# Editing a minibinder against a plasmid stabilization protein

The target is a plasmid stabilization protein from Campylobacterota.

Target sequence: MKIIESKQFKDELRVIAFYIKKDKLSASLSFVTLLKKKIRDLKDFPYQYKKSIYFDNEEIRDMVYTGYTIVYEVNQEQNTLELLSIFNQNLPDL

Starting binder: SAARELLEYAERLEEEARGRGARRYRRGRSPRSRRRYARYVARRALNYQSARGLRLPREDERRLREAYETGDPERYREAFRRPKRYLRRLL

Computed backbone of the complex, before any changes:
Amino acid sequence: MKIIESKQFKDELRVIAFYIKKDKLSASLSFVTLLKKKIRDLKDFPYQYKKSIYFDNEEIRDMVYTGYTIVYEVNQEQNTLELLSIFNQNLPDL
Amino acid sequence: SAARELLEYAERLEEEARGRGARRYRRGRSPRSRRRYARYVARRALNYQSARGLRLPREDERRLREAYETGDPERYREAFRRPKRYLRRLL
Repeated sequence: MKIIESKQFKDELRVIAFYIKKDKLSASLSFVTLLKKKIRDLKDFPYQYKKSIYFDNEEIRDMVYTGYTIVYEVNQEQNTLELLSIFNQNLPDL
Repeated sequence: SAARELLEYAERLEEEARGRGARRYRRGRSPRSRRRYARYVARRALNYQSARGLRLPREDERRLREAYETGDPERYREAFRRPKRYLRRLL
């Protein structure tokens, strides 16, 4: 199964990593490294996370990792897993 | 600059919301699917601007939150227009 990172996912991950880095560089590096490892593990059990609350599509799932939601789509015909978006589970404070 | 990046991001989200390219068939056409998608777009916009450290005017942030909470397609379209106008003035 091939992992595909969409442009939007890449952009959203970049700004999240930048945000965490402003607090602590080592935390940012650990976040990205461990997230990538978790994403690789999705290939073994693509449906382990619940159906996305943002779509009417059983193939789109919401992975939860350390306070973030990662939205991804499984394509069984092409044997791919596409990462669509990543964002904080909590709304930003005002 | 942060304002330029956020404007470009908002434009990409707006294009995605209009169903151009590969994103079109993911969204669905029903009122329920449109509300779910409006929440999705609004949530991503709120997180992106917050993570980038650029603060929108309080009224604009409130409108983005309302778009997320209601899922109203009209409200999420407003969530693009005013922030884009504001960001352009910063450039």

All structures and binding effects here are computed estimates that only experiments could confirm.

## Candidate 1

Does Arg43→Ile + Ser50→Lys loosen the binder's hold on the target?

Prediction: No, the modelled hold becomes firmer, and this becomes the working design. In binder helix 3, Ile43 gives up arginine's hydrogen bonds to the target backbone at Asn88, Gln89 and Asn90 but still lies against target Phe87, Gln89 and Leu91. That largely greasy patch may suit a nonpolar side chain. Lys50 rests on target Pro92 as serine did, and either edit could supply the gain.

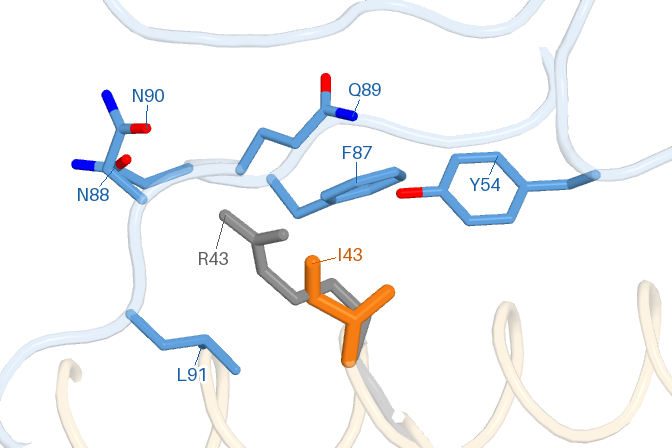
Arg43→Ile near target Phe87, Gln89 and Leu91, with the old side chain gray, the new one orange and target residues blue. In every panel, a dashed line is a polar contact in that particular model; the text goes by what most predictions agree on, which may be fewer bonds.

## Candidate 2

What happens to binding when the binder carries Glu16→Gln + Gln49→Ile?

Prediction: Binding is expected to stay about level, so neither edit is kept. Neither original residue touches the target consistently. Gln16, in helix 1, grazes target Gln8, and Ile49, in helix 3, meets target Leu94, but these additions seem to count for little.

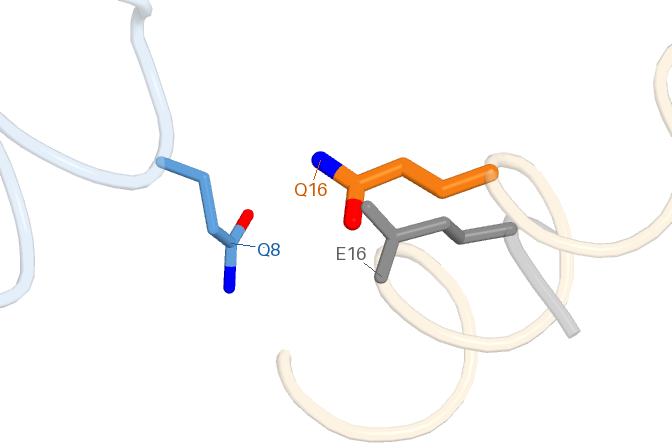
Glu16→Gln beside target Gln8.

## Candidate 3

Does Ala10→Ile give better affinity than the working design has?

Prediction: Yes, computed affinity is better, and Ile10 is kept. Neither side chain at this helix 1 position makes lasting contact with the target, so any effect is probably indirect. Elsewhere, binder Arg24 settles against target Phe55 and Ile60, while binder Arg23 loses its salt bridge to target Glu82.

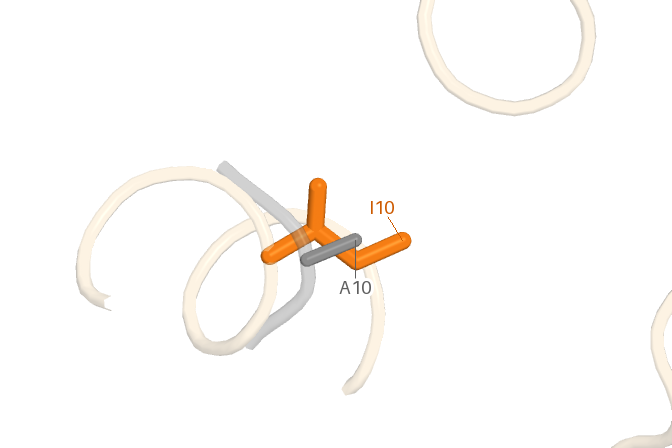
Ala10→Ile, with no target residue close enough to draw.

## Candidate 4

Is the hold on the target reduced by Ile43→Leu + Asn47→Asp?

Prediction: Yes, the modelled hold is reduced, and both edits are dropped. Leu43 stays on target Phe87 and Leu91 but loses Gln89. Asp47 retains asparagine's contacts with target Phe87 and Asn88, including the backbone hydrogen bond. Leucine's shape may fit less well, or a charge beside the aromatic ring may be costly.

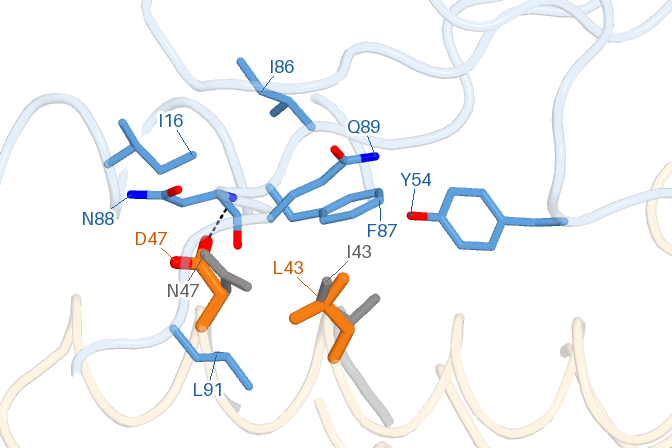
Ile43→Leu + Asn47→Asp near target Phe87, Asn88, Gln89 and Leu91.

## Candidate 5

How does binding respond to Tyr48→Asp + Arg52→Lys?

Prediction: Binding is expected to deteriorate sharply, so the pair is discarded. In binder helix 3, Tyr48 covers Asp11 and Val15 of a target helix. Asp48 loses both contacts and may be repelled by the target's Asp11 and Glu12. Lys52 trades arginine's closeness to the positive target Arg14 for contact with Val15, which looks harmless, so the lost ring is the likelier cause.

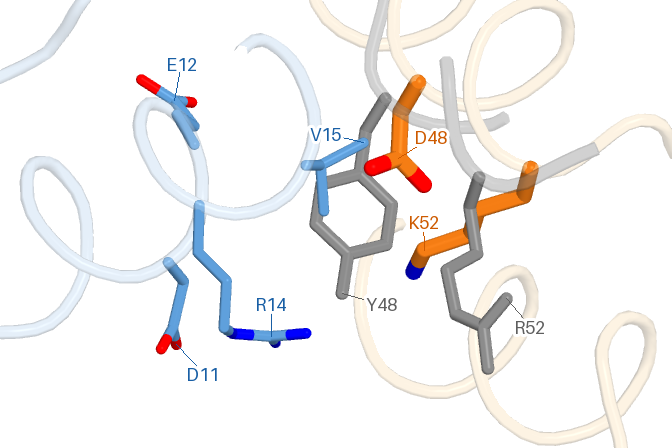
Tyr48→Asp + Arg52→Lys near target Asp11, Glu12, Arg14 and Val15.

## Candidate 6

Does Asn47→Leu improve on the working design's affinity?

Prediction: No, computed affinity is far poorer, and Asn47 stays. This helix 3 residue sits against target Phe87 and Asn88 and hydrogen-bonds to the latter's backbone. With leucine, the binder has no reliable placement. Leucine is similar in size but cannot make that bond, suggesting that the site needs a polar group.

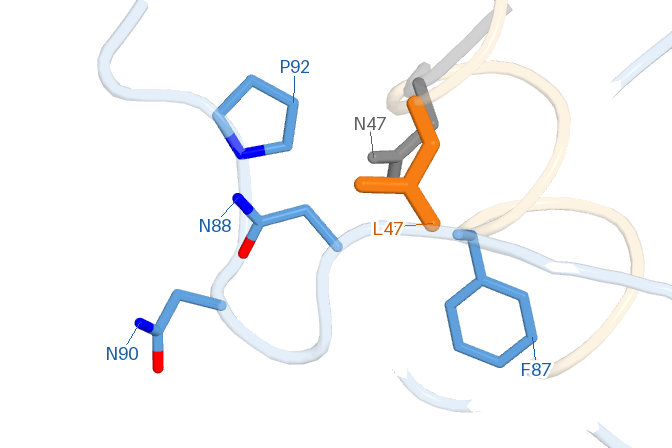
Asn47→Leu, overlaid on the earlier pose, near target Phe87 and Asn88.

## Candidate 7

Does Arg27→Lys + Ile43→Val weaken the binder's grip?

Prediction: No, the modelled grip is about the same, and the working design stands. Position 27, in helix 2, has no persistent target contact with either side chain. Val43 keeps target Phe87 and Leu91 and exchanges Gln89 for Tyr54, so a smaller branched residue appears tolerable.

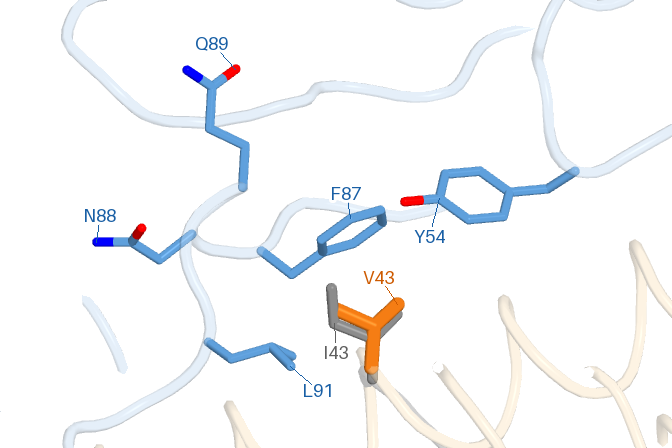
Ile43→Val among target Tyr54, Phe87, Gln89 and Leu91.

## Candidate 8

What becomes of binding with Arg24→Lys + Arg39→Tyr?

Prediction: Binding is expected to fall steeply, and the edits are dropped. Binder Arg24, in helix 2, lies across target Phe55, Ile60 and Leu84 and forms salt bridges with Glu73 and Glu82. Binder Arg39, in helix 3, only brushes target Tyr54. The candidate's pose is too uncertain to interpret. Lysine may be unable to replace arginine's broad charged tip, or tyrosine may crowd the interface.

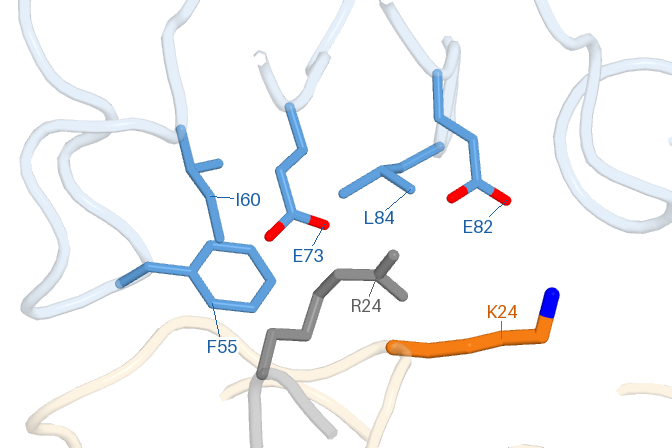
Arg24→Lys, overlaid on the earlier pose, near target Phe55, Ile60, Glu73 and Glu82.

## Candidate 9

Is affinity higher with Tyr37→Met + Arg44→Val than in the working design?

Prediction: No, computed affinity is much lower, so neither is kept. In binder helix 3, Tyr37 leans on target Phe55, while Arg44 lies over target Ser85 and Phe87 and pairs with Glu12. No dependable complex emerges after the edits. Valine lacks the length and charge for that salt bridge, though the missing ring at 37 could also matter.

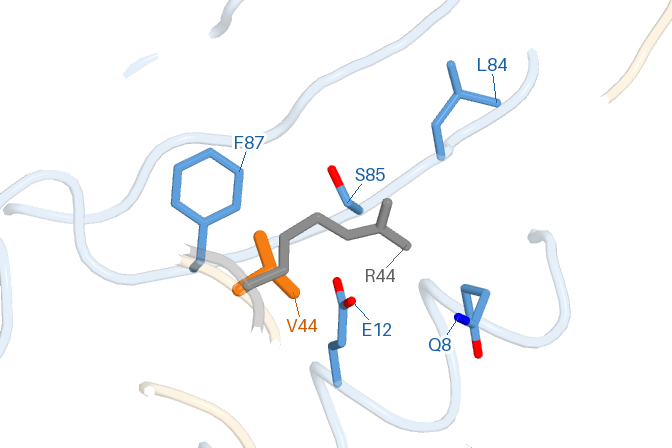
Arg44→Val, overlaid on the earlier pose, near target Glu12, Ser85 and Phe87.

## Candidate 10

Does Glu5→Ala + Arg65→Asp reduce how well the binder holds on?

Prediction: Yes, the modelled hold is greatly reduced, and the pair is discarded. Binder Glu5, in helix 1, gives up only a faint contact with target Arg14. Binder Arg65, in helix 4, touches target Leu91 and Leu94 and hydrogen-bonds to the Pro92 backbone, all of which Asp65 loses. Binder Leu46 and Lys50 also leave Pro92, suggesting that the target's tail has lost an anchor.

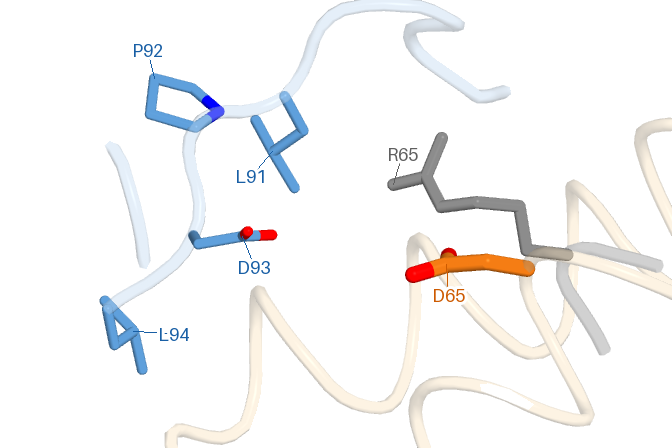
Arg65→Asp beside target Leu91, Pro92, Asp93 and Leu94.

## Candidate 11

What happens to binding with Leu46→Gln + Arg52→His?

Prediction: Binding is expected to worsen greatly, and the working design stands. In binder helix 3, Gln46 still meets target Pro92, though a polar amide may suit that nonpolar ring less than leucine does. His52 skims target Val15 and avoids arginine's close approach to target Arg14. These modest changes do not clearly explain so large a loss.

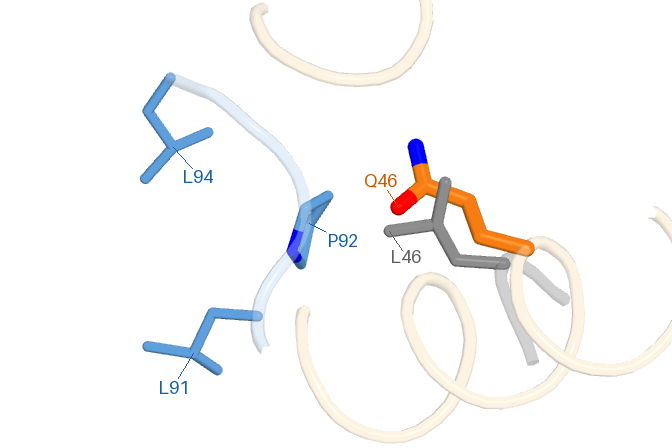
Leu46→Gln near target Leu91, Pro92 and Leu94.

## Candidate 12

Does Arg36→Val + Arg39→Leu raise affinity above the working design's?

Prediction: No, computed affinity is far poorer, so both helix 3 arginines stay. Val36 keeps contact with target Tyr54 and removes a positive charge near target Lys51, but loses arginine's hydrogen bond to the Phe55 backbone. Leu39 loses a light touch on Tyr54. Long polar side chains may suit this target loop better.

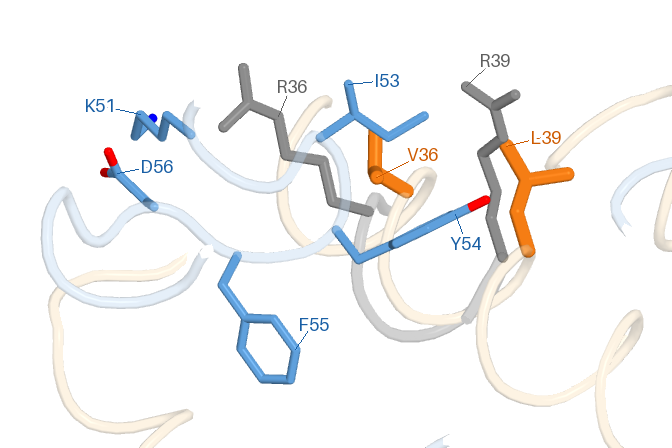
Arg36→Val + Arg39→Leu near target Lys51, Tyr54 and Phe55.

## Candidate 13

Is the binder's hold loosened by Arg24→Tyr + Tyr40→Glu?

Prediction: Yes, the modelled hold is far weaker, and both edits are dropped. Binder Tyr40, in helix 3, nestles among target Tyr54, Phe55, Val71, Ser85 and Phe87, hydrogen-bonding to Ser85. The candidate cannot be placed with confidence. Glutamate would put a charge in a mostly hydrophobic pocket, and Tyr24 cannot form arginine's salt bridges to target Glu73 and Glu82. Either could be responsible.

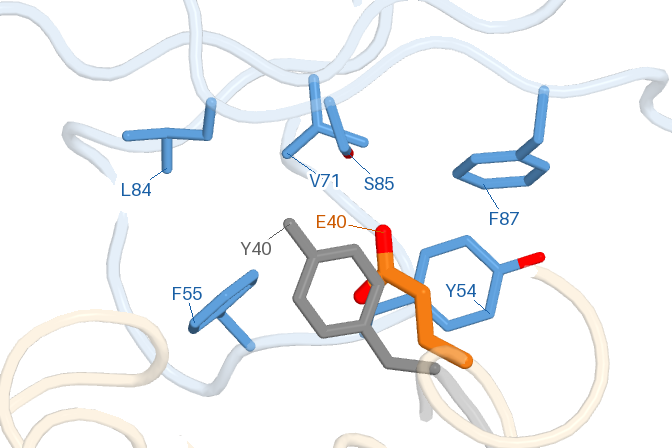
Tyr40→Glu, overlaid on the earlier pose, among target Tyr54, Phe55, Ser85 and Phe87.

## Candidate 14

How does binding change with Tyr40→Phe alone?

Prediction: Binding is expected to stay roughly level, and Tyr40 is retained. Phenylalanine touches the same target residues and gives up the hydrogen bond to target Ser85. In this design, the ring appears to matter more than the hydroxyl.

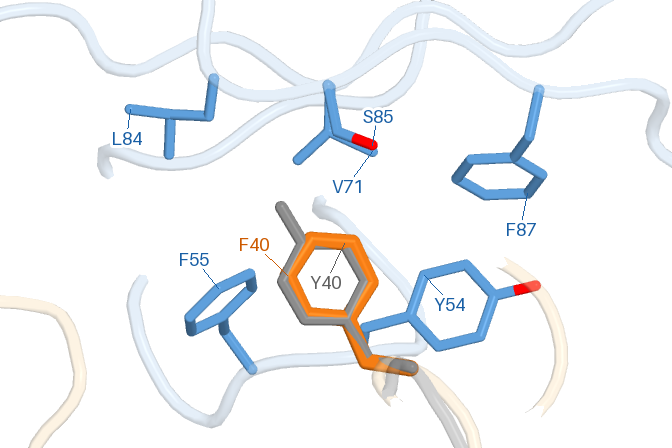
Tyr40→Phe among target Tyr54, Phe55, Val71, Ser85 and Phe87.

## Candidate 15

Does Arg44→Tyr give better affinity than the working design has?

Prediction: No, computed affinity is much poorer, and Arg44 stays. This edit alone leaves the binder without a trustworthy pose. A ring might cover target Ser85 and Phe87, but it cannot form a salt bridge with target Glu12. Like valine earlier, tyrosine lacks the long, flexible, positive side chain this site seems to need.

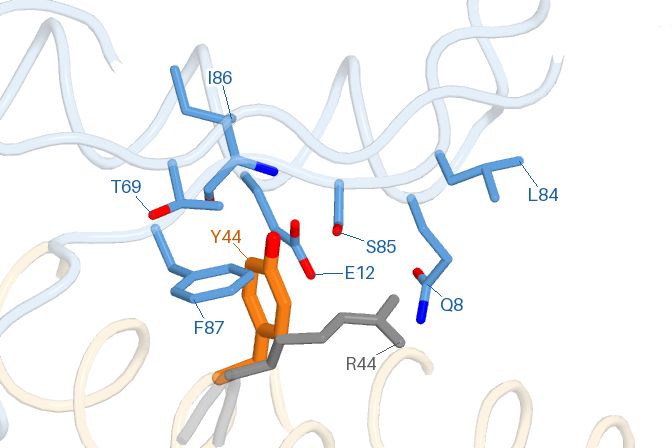
Arg44→Tyr, overlaid on the earlier pose, near target Glu12, Ser85 and Phe87.

## Candidate 16

Does Tyr48→Phe + Gln49→Ile reduce the hold on the target?

Prediction: No, the modelled hold becomes firmer, and this becomes the working design. Phe48 covers target Asp11 and Val15 as tyrosine did, so the hydroxyl seems dispensable. Ile49 loses glutamine's slight contact with target Leu94. In binder helix 2, Arg26 gains contacts with target Phe55 and Asn57 as Arg24 leaves Phe55, Ile60 and Glu73. The contacts do not reveal which edit helps.

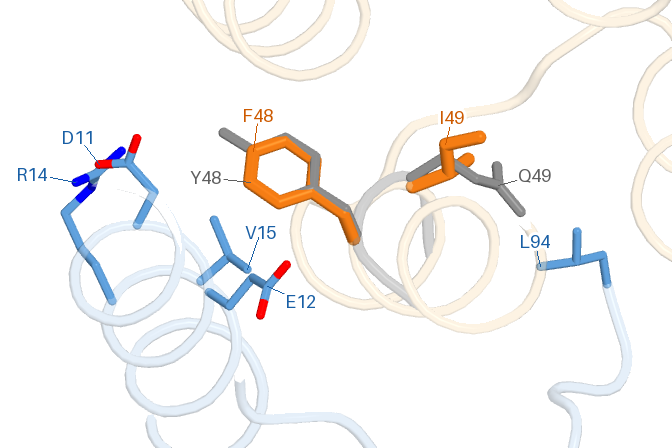
Tyr48→Phe + Gln49→Ile near target Asp11, Val15 and Leu94.

## Candidate 17

What happens to binding when the binder carries Tyr40→Phe + Thr70→Ser?

Prediction: Binding is expected to deteriorate, so neither is kept. Phe40 fills the same pocket and adds target Val71, but again loses the hydrogen bond to target Ser85. Position 70, in helix 4, stays clear of the target. Phe40 was neutral earlier, so the loss may reflect Ser70 or the changed working design.

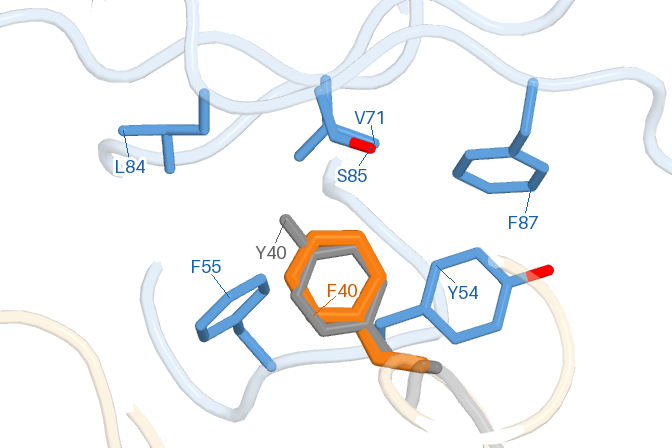
Tyr40→Phe among target Tyr54, Phe55, Val71, Ser85 and Phe87.

## What this target wants from a binder

The best design is candidate 16, carrying Ala10→Ile + Arg43→Ile + Tyr48→Phe + Gln49→Ile + Ser50→Lys. It is predicted to bind far better than the start, with a confidently modelled interface.

Final binder: SAARELLEYIERLEEEARGRGARRYRRGRSPRSRRRYARYVAIRALNFIKARGLRLPREDERRLREAYETGDPERYREAFRRPKRYLRRLL

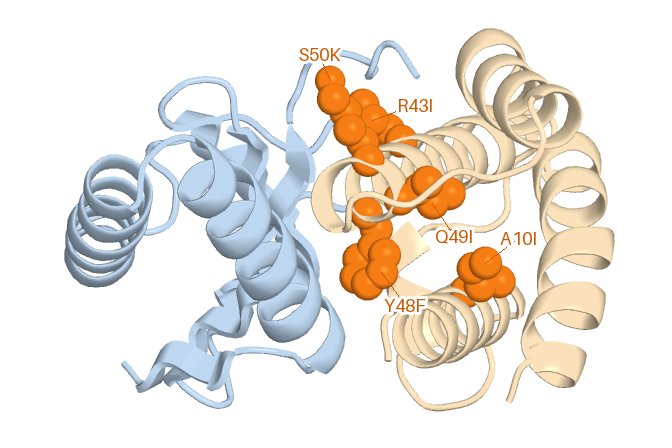
The final complex, with the target pale blue, the binder pale orange and side chains that differ from the start as orange spheres.

The predictions favor an interface carried by binder helix 3. Position 40 suits an aromatic ring among target Tyr54, Phe55 and Phe87, with tyrosine the safer choice. Position 43 suits isoleucine or valine against target Phe87 and Leu91, and position 48 a ring over target Val15. The clearest requirements, supported by single edits, are binder Arg44 reaching target Glu12 and binder Asn47 bonding to the target's Asn88 backbone.

Paired edits give weaker support for keeping binder Leu46 and Arg65 on the target's tail, Arg36 beside target Tyr54, and helix 2 arginines facing target Glu73 and Glu82. Binder Ile10 helps without touching the target.

The predictions argue against acidic residues at binder positions 40, 48 and 65, and against replacing Arg44 or Asn47 with hydrophobic side chains.